The starting design is an antibody Fv modelled against ribosomal protein L18E from the TACK group of archaea.

Target: MVSHRYLAKKKLRTLKNYSKLWKVVYRYVKRPRRKMVEVNVEKLNYLTREGDIAVVPGVVLGGGKIDHKITVVAVSFTKGSLKKLEEAGCKYIYMWELDEPPRGPNIKLII

Starting design: VH: EVQLVESGGGLVKPGGSLKLSCAASGFEIDQRYISWVRQTPEKRLEWVAMIRIDSGFIYYPDSVKGRFTISRDNAKNTLYLQMSSLRSEDTAMYYCARAYVLYEFAYWGQGTLVTVSS VL: DIQMTQSPASQSASLGESVTITCLASQTVYHDLAWYQQKPGKSPQLLIYASEYLKDGVPSRFSGSGSGTKFSFKISSLQAEDFVSYYCQQDFGYPWTFGGGTKLEIK

Folding the sequences together gives this model.
Amino acid sequence: MVSHRYLAKKKLRTLKNYSKLWKVVYRYVKRPRRKMVEVNVEKLNYLTREGDIAVVPGVVLGGGKIDHKITVVAVSFTKGSLKKLEEAGCKYIYMWELDEPPRGPNIKLII
Amino acid sequence: EVQLVESGGGLVKPGGSLKLSCAASGFEIDQRYISWVRQTPEKRLEWVAMIRIDSGFIYYPDSVKGRFTISRDNAKNTLYLQMSSLRSEDTAMYYCARAYVLYEFAYWGQGTLVTVSS
Amino acid sequence: DIQMTQSPASQSASLGESVTITCLASQTVYHDLAWYQQKPGKSPQLLIYASEYLKDGVPSRFSGSGSGTKFSFKISSLQAEDFVSYYCQQDFGYPWTFGGGTKLEIK
């Protein structure tokens, strides 16, 4: 039993205490699996600018293109999305890997 | 507690080979960015290899590409750096390092010294 | 590769003074810059990440600022233990690169 969703929920019990953003992230990740957020790399592409940190409280899918460097924090990533993120030079982090929330001026919640 | 312990350094002649180890505890090496970073005698820091085993992502800078190979043994929670065709400029203290929040290296081992000399 | 030019290479200062160290990137790294301290015989230690945020447990006399191509690191009210080496590092683009370092020496 090594579900990325389970691990993310466990970590978010602590992360949620850092800010309103992370309380909202926790709320989305706690939703039933059938209602889990799913975001294609194409949506990341036109909602972000180079250097942004995108927080996806769900799964990143490989649909479409991404053509600029961002950092993506998500519950999980499909193999197709990882290939596209790596090809664009993007950085990615699973939420369960975080010791504390990322910080910076350009953090965007993407649903 | 996160800990990293490097070993396997030593004296080797140019053209030789050496295999470094990084024993990790407090986390699973197949679930984190782990890097090898070296520090030359002139105190310059250079990133030399990174692995994120869960995705198969491996990166080598041009200075070591084709000569160094990163690998792992998940059962031993140990990362390896196989170095071949060693040159005098590869002389350095080799550190194993793990990310803090995103890609900032907060967890470092004590290092293992590699000396490449005739 | 993104070149990081760190200055000065060395600097002398007295206890209680403030010092500023600068890193220039050859192209924008946005906010993706870290600062490390290295004591003699020890591995580097992360002080500041994302240009300006202190790692937990780092004294508030350390601070960082900047974005894009120019970054500054400041130590206010220098303590004896601060007379060691400091490095910047960008983590925006592969390969990740370090500045050349600054050795801080007591006057």

Nothing here is measured: all structures and outcomes are computed predictions. Binder residues carry H: (heavy chain) or L: (light chain), target residues have no prefix, and numbering is sequential along each chain.

The heavy chain covers the target strand K91–Y94 and the acidic stretch beyond it. H:R52 pairs with E97 and H:R98 with D99, while H:L102 and H:Y103 rest on I93. The light chain reaches E50, K69 and R103–P105, and L:D32 forms a salt bridge with K91. Each variant is built on the parent sequence, meaning the best design so far.

## Variant 1

Swapping in H:Y33E, H:D54S and L:Y53P leaves a far weaker predicted binder. In the parent, H:Y33 touches I93 and hydrogen-bonds to the Y92 backbone, H:D54 grazes Y94, and L:Y53 lies against R103 and G104. The variant has no reliable pose, so the loss of the aromatic rings is only a plausible cause.

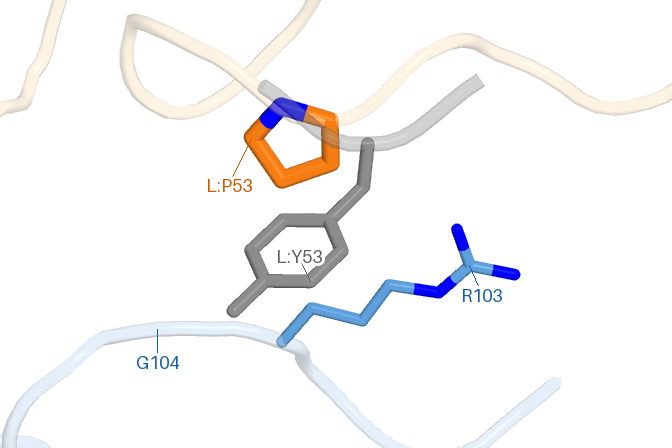
L:Y53P beside R103 and G104, with the old side chain gray, the new one orange and target residues blue. Only one of the repeated predictions is pictured each time, with dashes for its possible hydrogen bonds; the discussion ignores those that don't recur across predictions.

## Variant 2

With H:Y33W, H:F57G and L:Y53R, the Fv is predicted to be a far poorer binder than the parent sequence. It cannot be placed with confidence. Glycine removes the ring that lay on E86, tryptophan may crowd Y92 and I93, and arginine may repel R103.

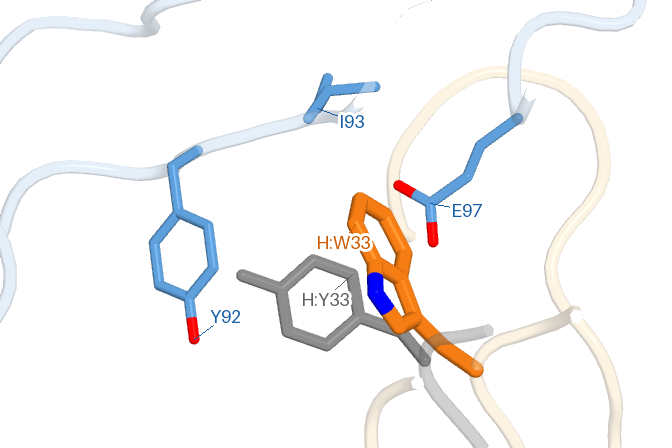
H:Y33W beside Y92, I93 and E97.

## Variant 3

The H:D54S, L:Y30R and L:Y49W variant is expected to bind far less avidly than the parent sequence. The new local contacts do not explain this: serine touches Y94 and W96 and hydrogen-bonds to E97, arginine pairs with E50, and tryptophan spreads over E100, P102 and R103. The cost may lie in lost hydrogen bonds, from L:Y49 to E100 and H:Y103 to Y92, or in H:L102 leaving T71 and P102.

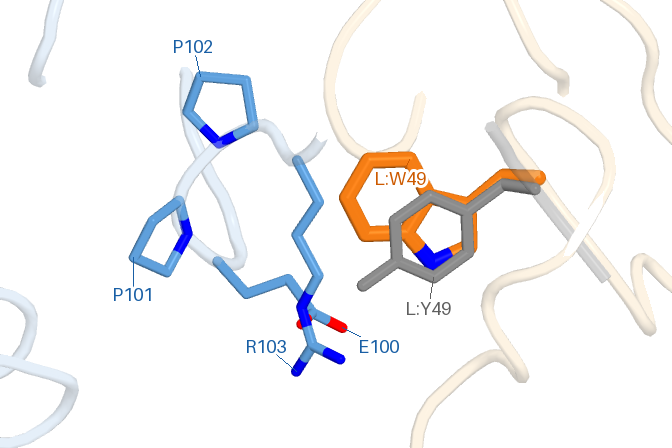
L:Y49W against the E100–R103 loop.

## Variant 4

When H:D54V and L:F92W are introduced, the predicted complex is tighter. Where aspartate only grazed Y94, valine sits against Y94 and W96, an aromatic patch that should suit a nonpolar side chain. The larger ring of L:W92 keeps E50 and K69 and adds G51, and a backbone hydrogen bond forms with K69. Elsewhere, H:Q31 reaches L7 and the H:Y100 backbone bonds to that of D99, although L:D91 loses its salt bridge with K91. Neither swap can be credited alone, and both enter the parent sequence.

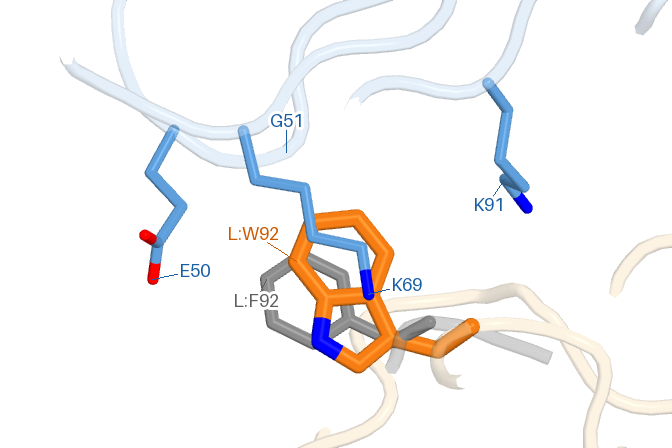
L:F92W among E50, G51, K69 and K91.

## Variant 5

H:V54L with H:A106Y leaves a much weaker binder in the prediction. Leucine keeps W96 but loses Y94, and H:106 has no stable target contact as either alanine or tyrosine. Its neighbour H:Y107 loses the hydrogen bond to D99, so the added bulk may act indirectly by disturbing the base of CDR-H3.

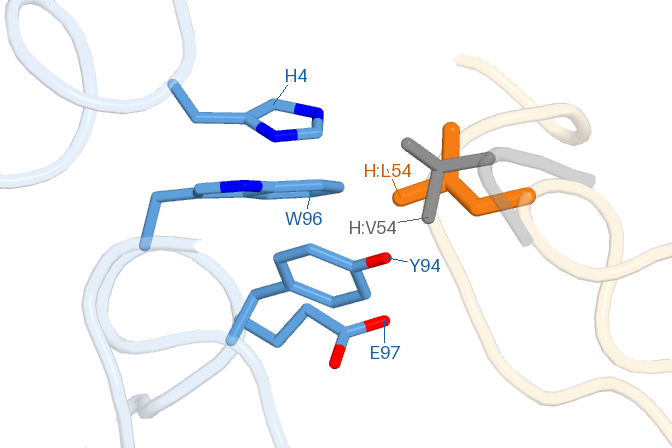
H:V54L near H4, Y94, W96 and E97 of the target.

## Variant 6

Carrying H:F57W, H:L102H and L:G93D, the Fv is modelled as a far poorer binder than its parent. Tryptophan stays on E86, and aspartate gains a salt bridge with K69. Histidine, however, gives up leucine's contact with I93 for P102 and the R103 backbone, and the H:Y100 backbone bond to D99 disappears. Losing nonpolar cover on I93 may outweigh the new polar contacts.

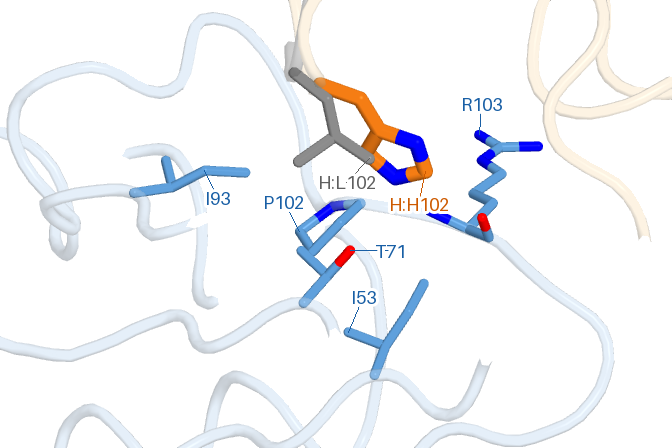
H:L102H among T71, I93, P102 and R103.

## Variant 7

The H:R52D, H:Y103G and L:D91P variant is expected to bind much less avidly than the parent sequence. No dependable pose emerges, but the old contacts suggest reasons. Aspartate puts a negative charge where H:R52 paired with E97, glycine removes the ring covering K91 and I93, and proline may distort the backbone that bonded to K91.

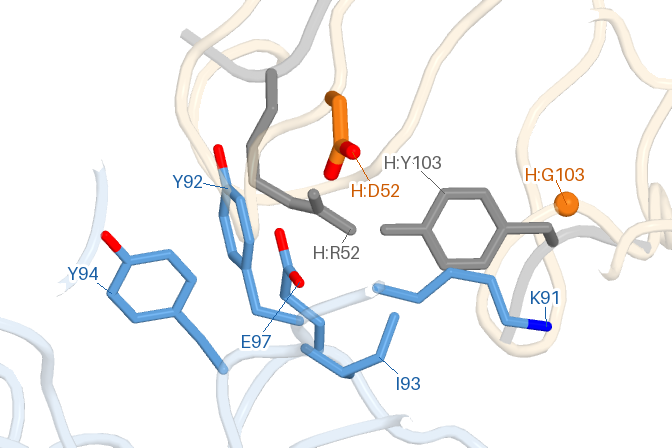
H:R52D and H:Y103G laid onto the parent's pose, beside K91–Y94 and E97.

## Variant 8

When H:V101F and L:G93D are introduced, the modelled complex is far weaker. Valine sat on E100 and P102, whereas phenylalanine leaves E100 and lies on L98, P101 and P102. The adjacent H:Y100 loses its backbone bond to D99, suggesting that the ring displaces the loop. L:D93 again pairs with K69 without rescuing the design.

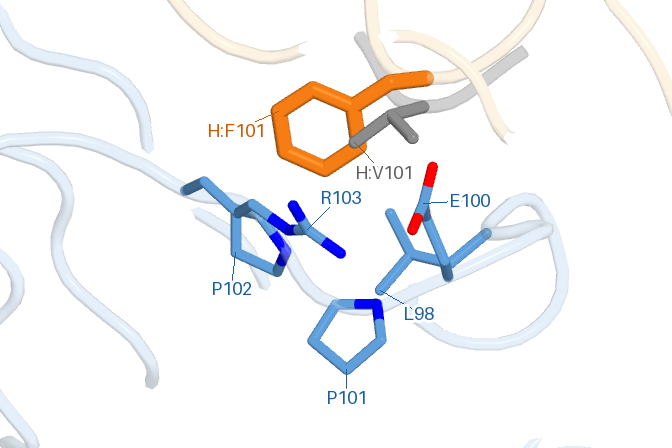
H:V101F beside L98 and E100–R103.

## Variant 9

The pair H:Y33H and H:V101F leaves a much weaker predicted binder. Histidine hydrogen-bonds to E97, which the parent's tyrosine only brushes, and phenylalanine adds L98 and P101 to valine's contacts. Meanwhile H:R52 loses Y94 and its salt bridge with E97, so the local gains may come at the expense of more valuable interactions.

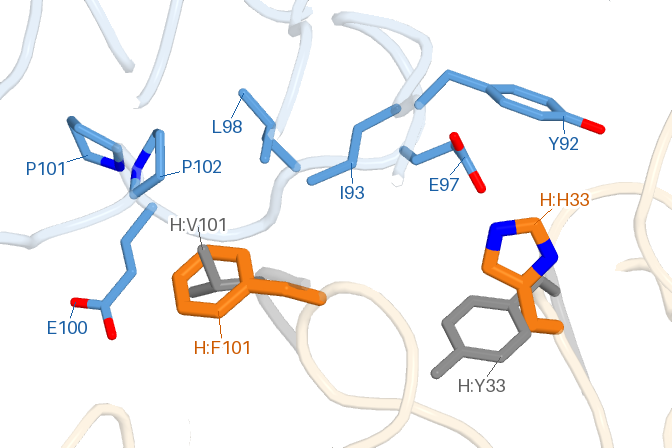
H:V101F and H:Y33H with I93, E97, L98 and E100–P102.

## Variant 10

With H:R32Y, H:R52S and H:V54L, the Fv is expected to be a far poorer binder than the parent sequence. Its placement on the target is uncertain. The swaps remove the arginines that paired with D99 and E97, and serine is probably too short to reproduce the reach of H:R52 across Y92 and Y94.

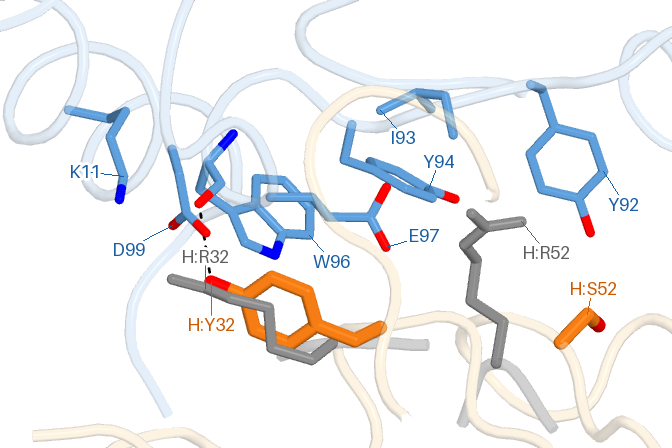
H:R32Y and H:R52S near K11, Y92, Y94, E97 and D99.

## Variant 11

The H:R32Y, H:V54L and L:D91S variant is predicted to bind more avidly than the parent sequence. Tyrosine stays against E97, giving up arginine's bonds to D99 and W96 but removing a positive charge close to K11. Its neighbours H:Q31 and H:Y33 gain backbone hydrogen bonds to W96 and E97, respectively. Leucine holds Y94 and W96 and extends to the target's H4, while L:S91 preserves the backbone bond to K91.

All three swaps join the parent sequence. Variant 10 shares H:R32Y and H:V54L, which points to H:R52S as its liability, although it also lacks L:D91S.

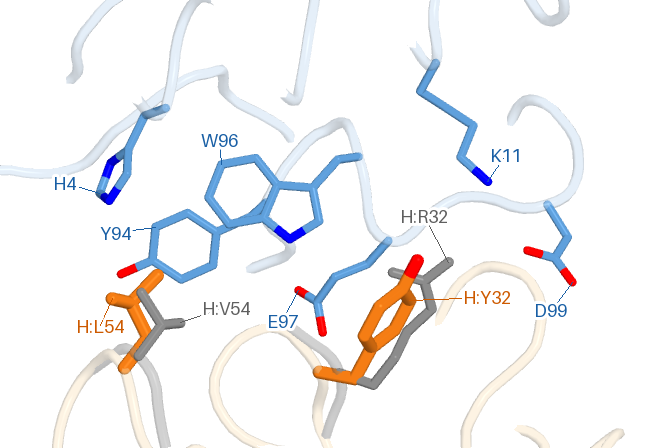
H:R32Y and H:V54L near the target's H4, K11, Y94, W96, E97 and D99.

## Variant 12

When H:S55L, H:Y100F and H:Y103E are introduced, the computed complex is much weaker. Each swap removes a hydroxyl group and a hydrogen bond, to Y92, E100 and the Y92 backbone, respectively. Glutamate pairs with K91 but leaves I93. Neither that salt bridge nor leucine's added contact with Y94 appears to compensate.

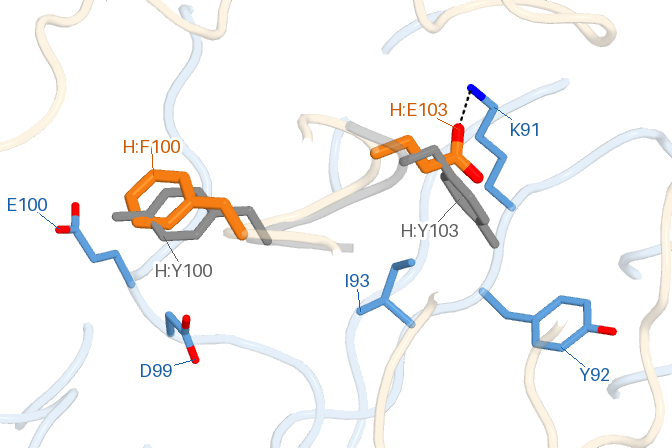
H:Y100F and H:Y103E beside K91–I93, D99 and E100.

## Variant 13

Swapping in H:Y33H and L:D32Y leaves a far weaker predicted binder. Histidine only skims Y92 and E97, and the backbone bond to E97 is lost. L:Y32 trades the K91 salt bridge for contact with G51 and K91 and hydrogen bonds to T71 and the G51 backbone. H:R52 also leaves Y94 and the Y92 backbone and engages E86, suggesting a wider rearrangement.

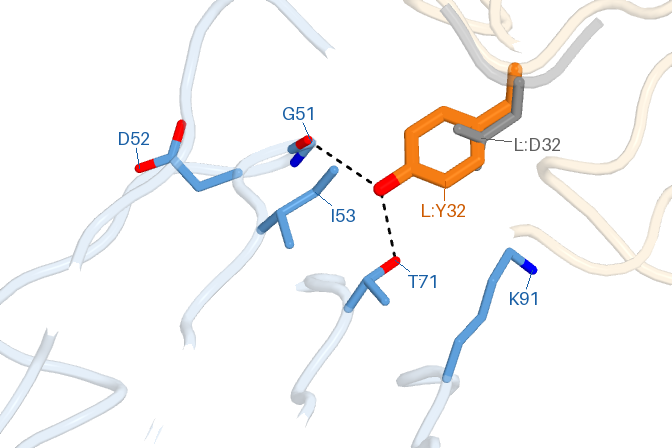
L:D32Y among G51, T71 and K91.

## Variant 14

With H:Y107L and L:K55R, the Fv is modelled as a much poorer binder than its parent. H:Y107 lay against D99 and hydrogen-bonded to it, while L:K55 scarcely reached E100. Neither replacement keeps a consistent hold on the target. Leucine has no hydroxyl to offer a carboxylate, making the lost D99 interaction the simpler explanation.

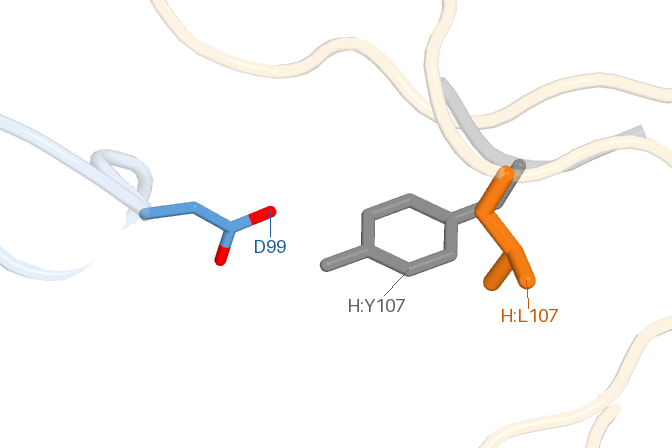
H:Y107L beside D99.

## Variant 15

The H:A106Y and L:D32Y variant is expected to bind far less avidly than the parent sequence. H:Y106 again finds no lasting contact, and L:Y32 again exchanges the K91 salt bridge for bonds to G51 and T71. The CDR-H1 backbone bonds to W96 and E97 also vanish, so either larger side chain may shift how the Fv sits.

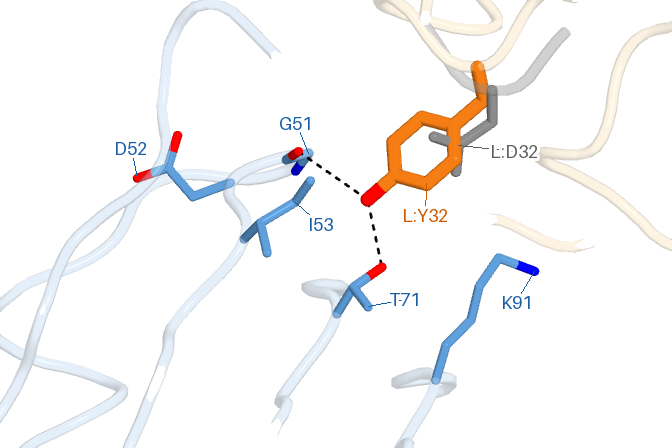
L:D32Y beside G51–I53, T71 and K91.

## Variant 16

When H:Y100T, H:V101W and L:Y30Q are introduced, the predicted complex is far weaker. Threonine loses the grip on D99 and E100, and glutamine keeps only a glancing contact with E50. Tryptophan reaches the target's I53, I93 and L98, but H:L102 and H:Y103 both come off I93, as though the large ring displaces its own neighbours.

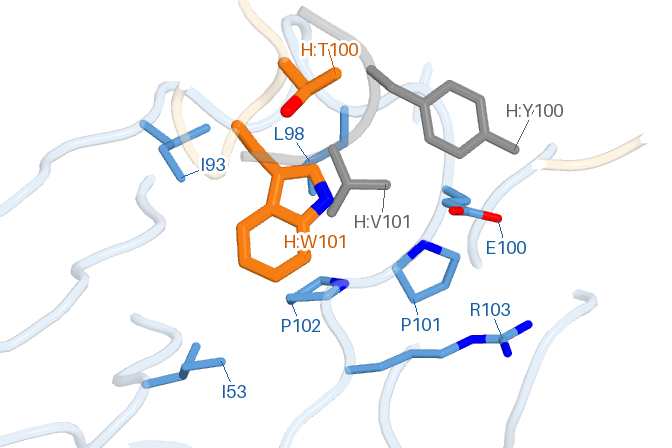
H:V101W and H:Y100T with I53, I93, L98 and E100–R103 of the target.

## Variant 17

H:V101F with L:D32Y leaves a much weaker binder in the prediction. Phenylalanine touches only P102, and tyrosine bonds to G51 and T71 in place of the K91 salt bridge. H:Y100 loses its backbone bond to D99, and H:L102 and H:Y103 leave I93, again consistent with crowding in CDR-H3.

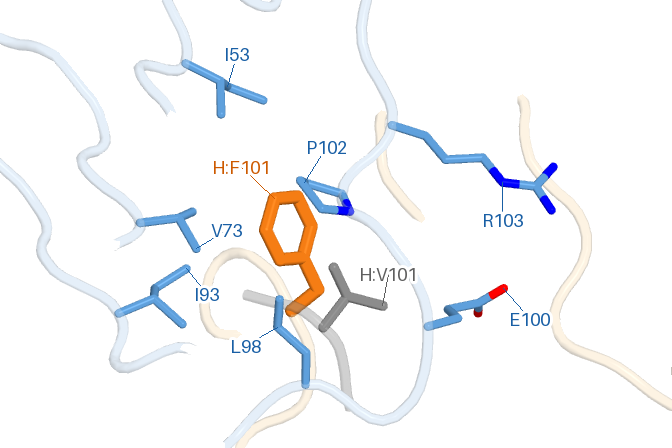
H:V101F near I93, L98, E100 and P102.

## Variant 18

With H:I53S and L:D32Y, the Fv is predicted to be a poorer binder than the parent sequence, though by a smaller margin than the earlier losses. Serine hydrogen-bonds to E97, where isoleucine had no stable contact, and tyrosine bonds to G51 and T71. These gains apparently fall short of replacing the K91 salt bridge, the bonds from H:Y33 to E97 and H:S55 to Y92, and the H:L54 contact with Y94.

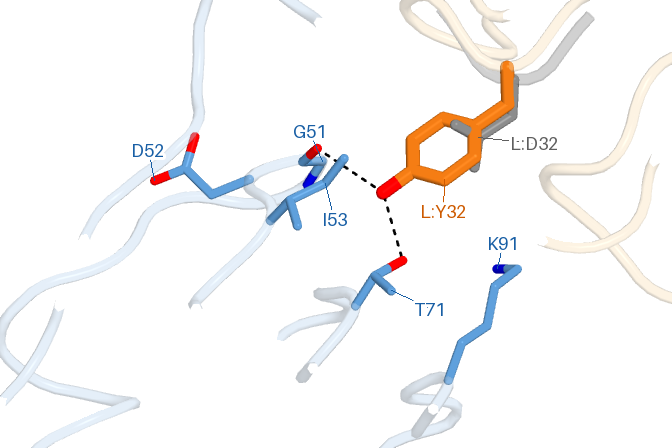
L:D32Y with G51–I53, T71 and K91.

## Final design

The best design is variant 11, which carries H:R32Y, H:D54L, L:D91S and L:F92W relative to the start. It is predicted to bind far better than the starting design, with a confidently modelled interface.

Final sequence: VH: EVQLVESGGGLVKPGGSLKLSCAASGFEIDQYYISWVRQTPEKRLEWVAMIRILSGFIYYPDSVKGRFTISRDNAKNTLYLQMSSLRSEDTAMYYCARAYVLYEFAYWGQGTLVTVSS VL: DIQMTQSPASQSASLGESVTITCLASQTVYHDLAWYQQKPGKSPQLLIYASEYLKDGVPSRFSGSGSGTKFSFKISSLQAEDFVSYYCQQSWGYPWTFGGGTKLEIK

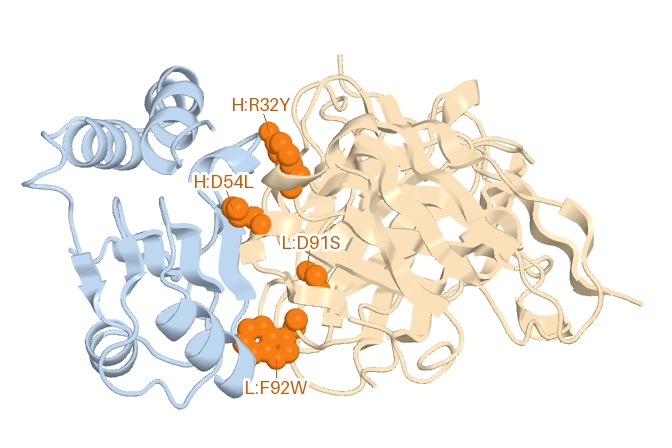
The final complex, with the target pale blue, the binder pale orange and side chains that differ from the start as orange spheres.

## What the predictions favor

Because the swaps came in groups, preferences at single positions are inferences. The predictions favor an aliphatic residue at H:54 against Y94 and W96, tryptophan at L:92 across E50, G51 and K69, and a neutral tyrosine at H:32 near K11 and E97. Serine suffices at L:91, which bonds to K91 through its backbone.

They also favor keeping the charge pairs of H:R52 with E97 and L:D32 with K91; H:R98 pairs with D99 but was never varied. Tyrosines suit H:100, H:103, H:107 and L:30, combining ring contact with hydrogen bonds to E100, Y92, D99 and E50, respectively. Modest aliphatic side chains suit H:101 and H:102, over P102 and I93.

The changes to avoid are large rings at H:101, H:106 or L:32, replacement of H:Y33 or H:R52, and loss of the hydrogen-bonding tyrosines. On this target, a new salt bridge or a broader contact is generally not predicted to help when it unsettles the hold on K91–Y94 and E97–E100.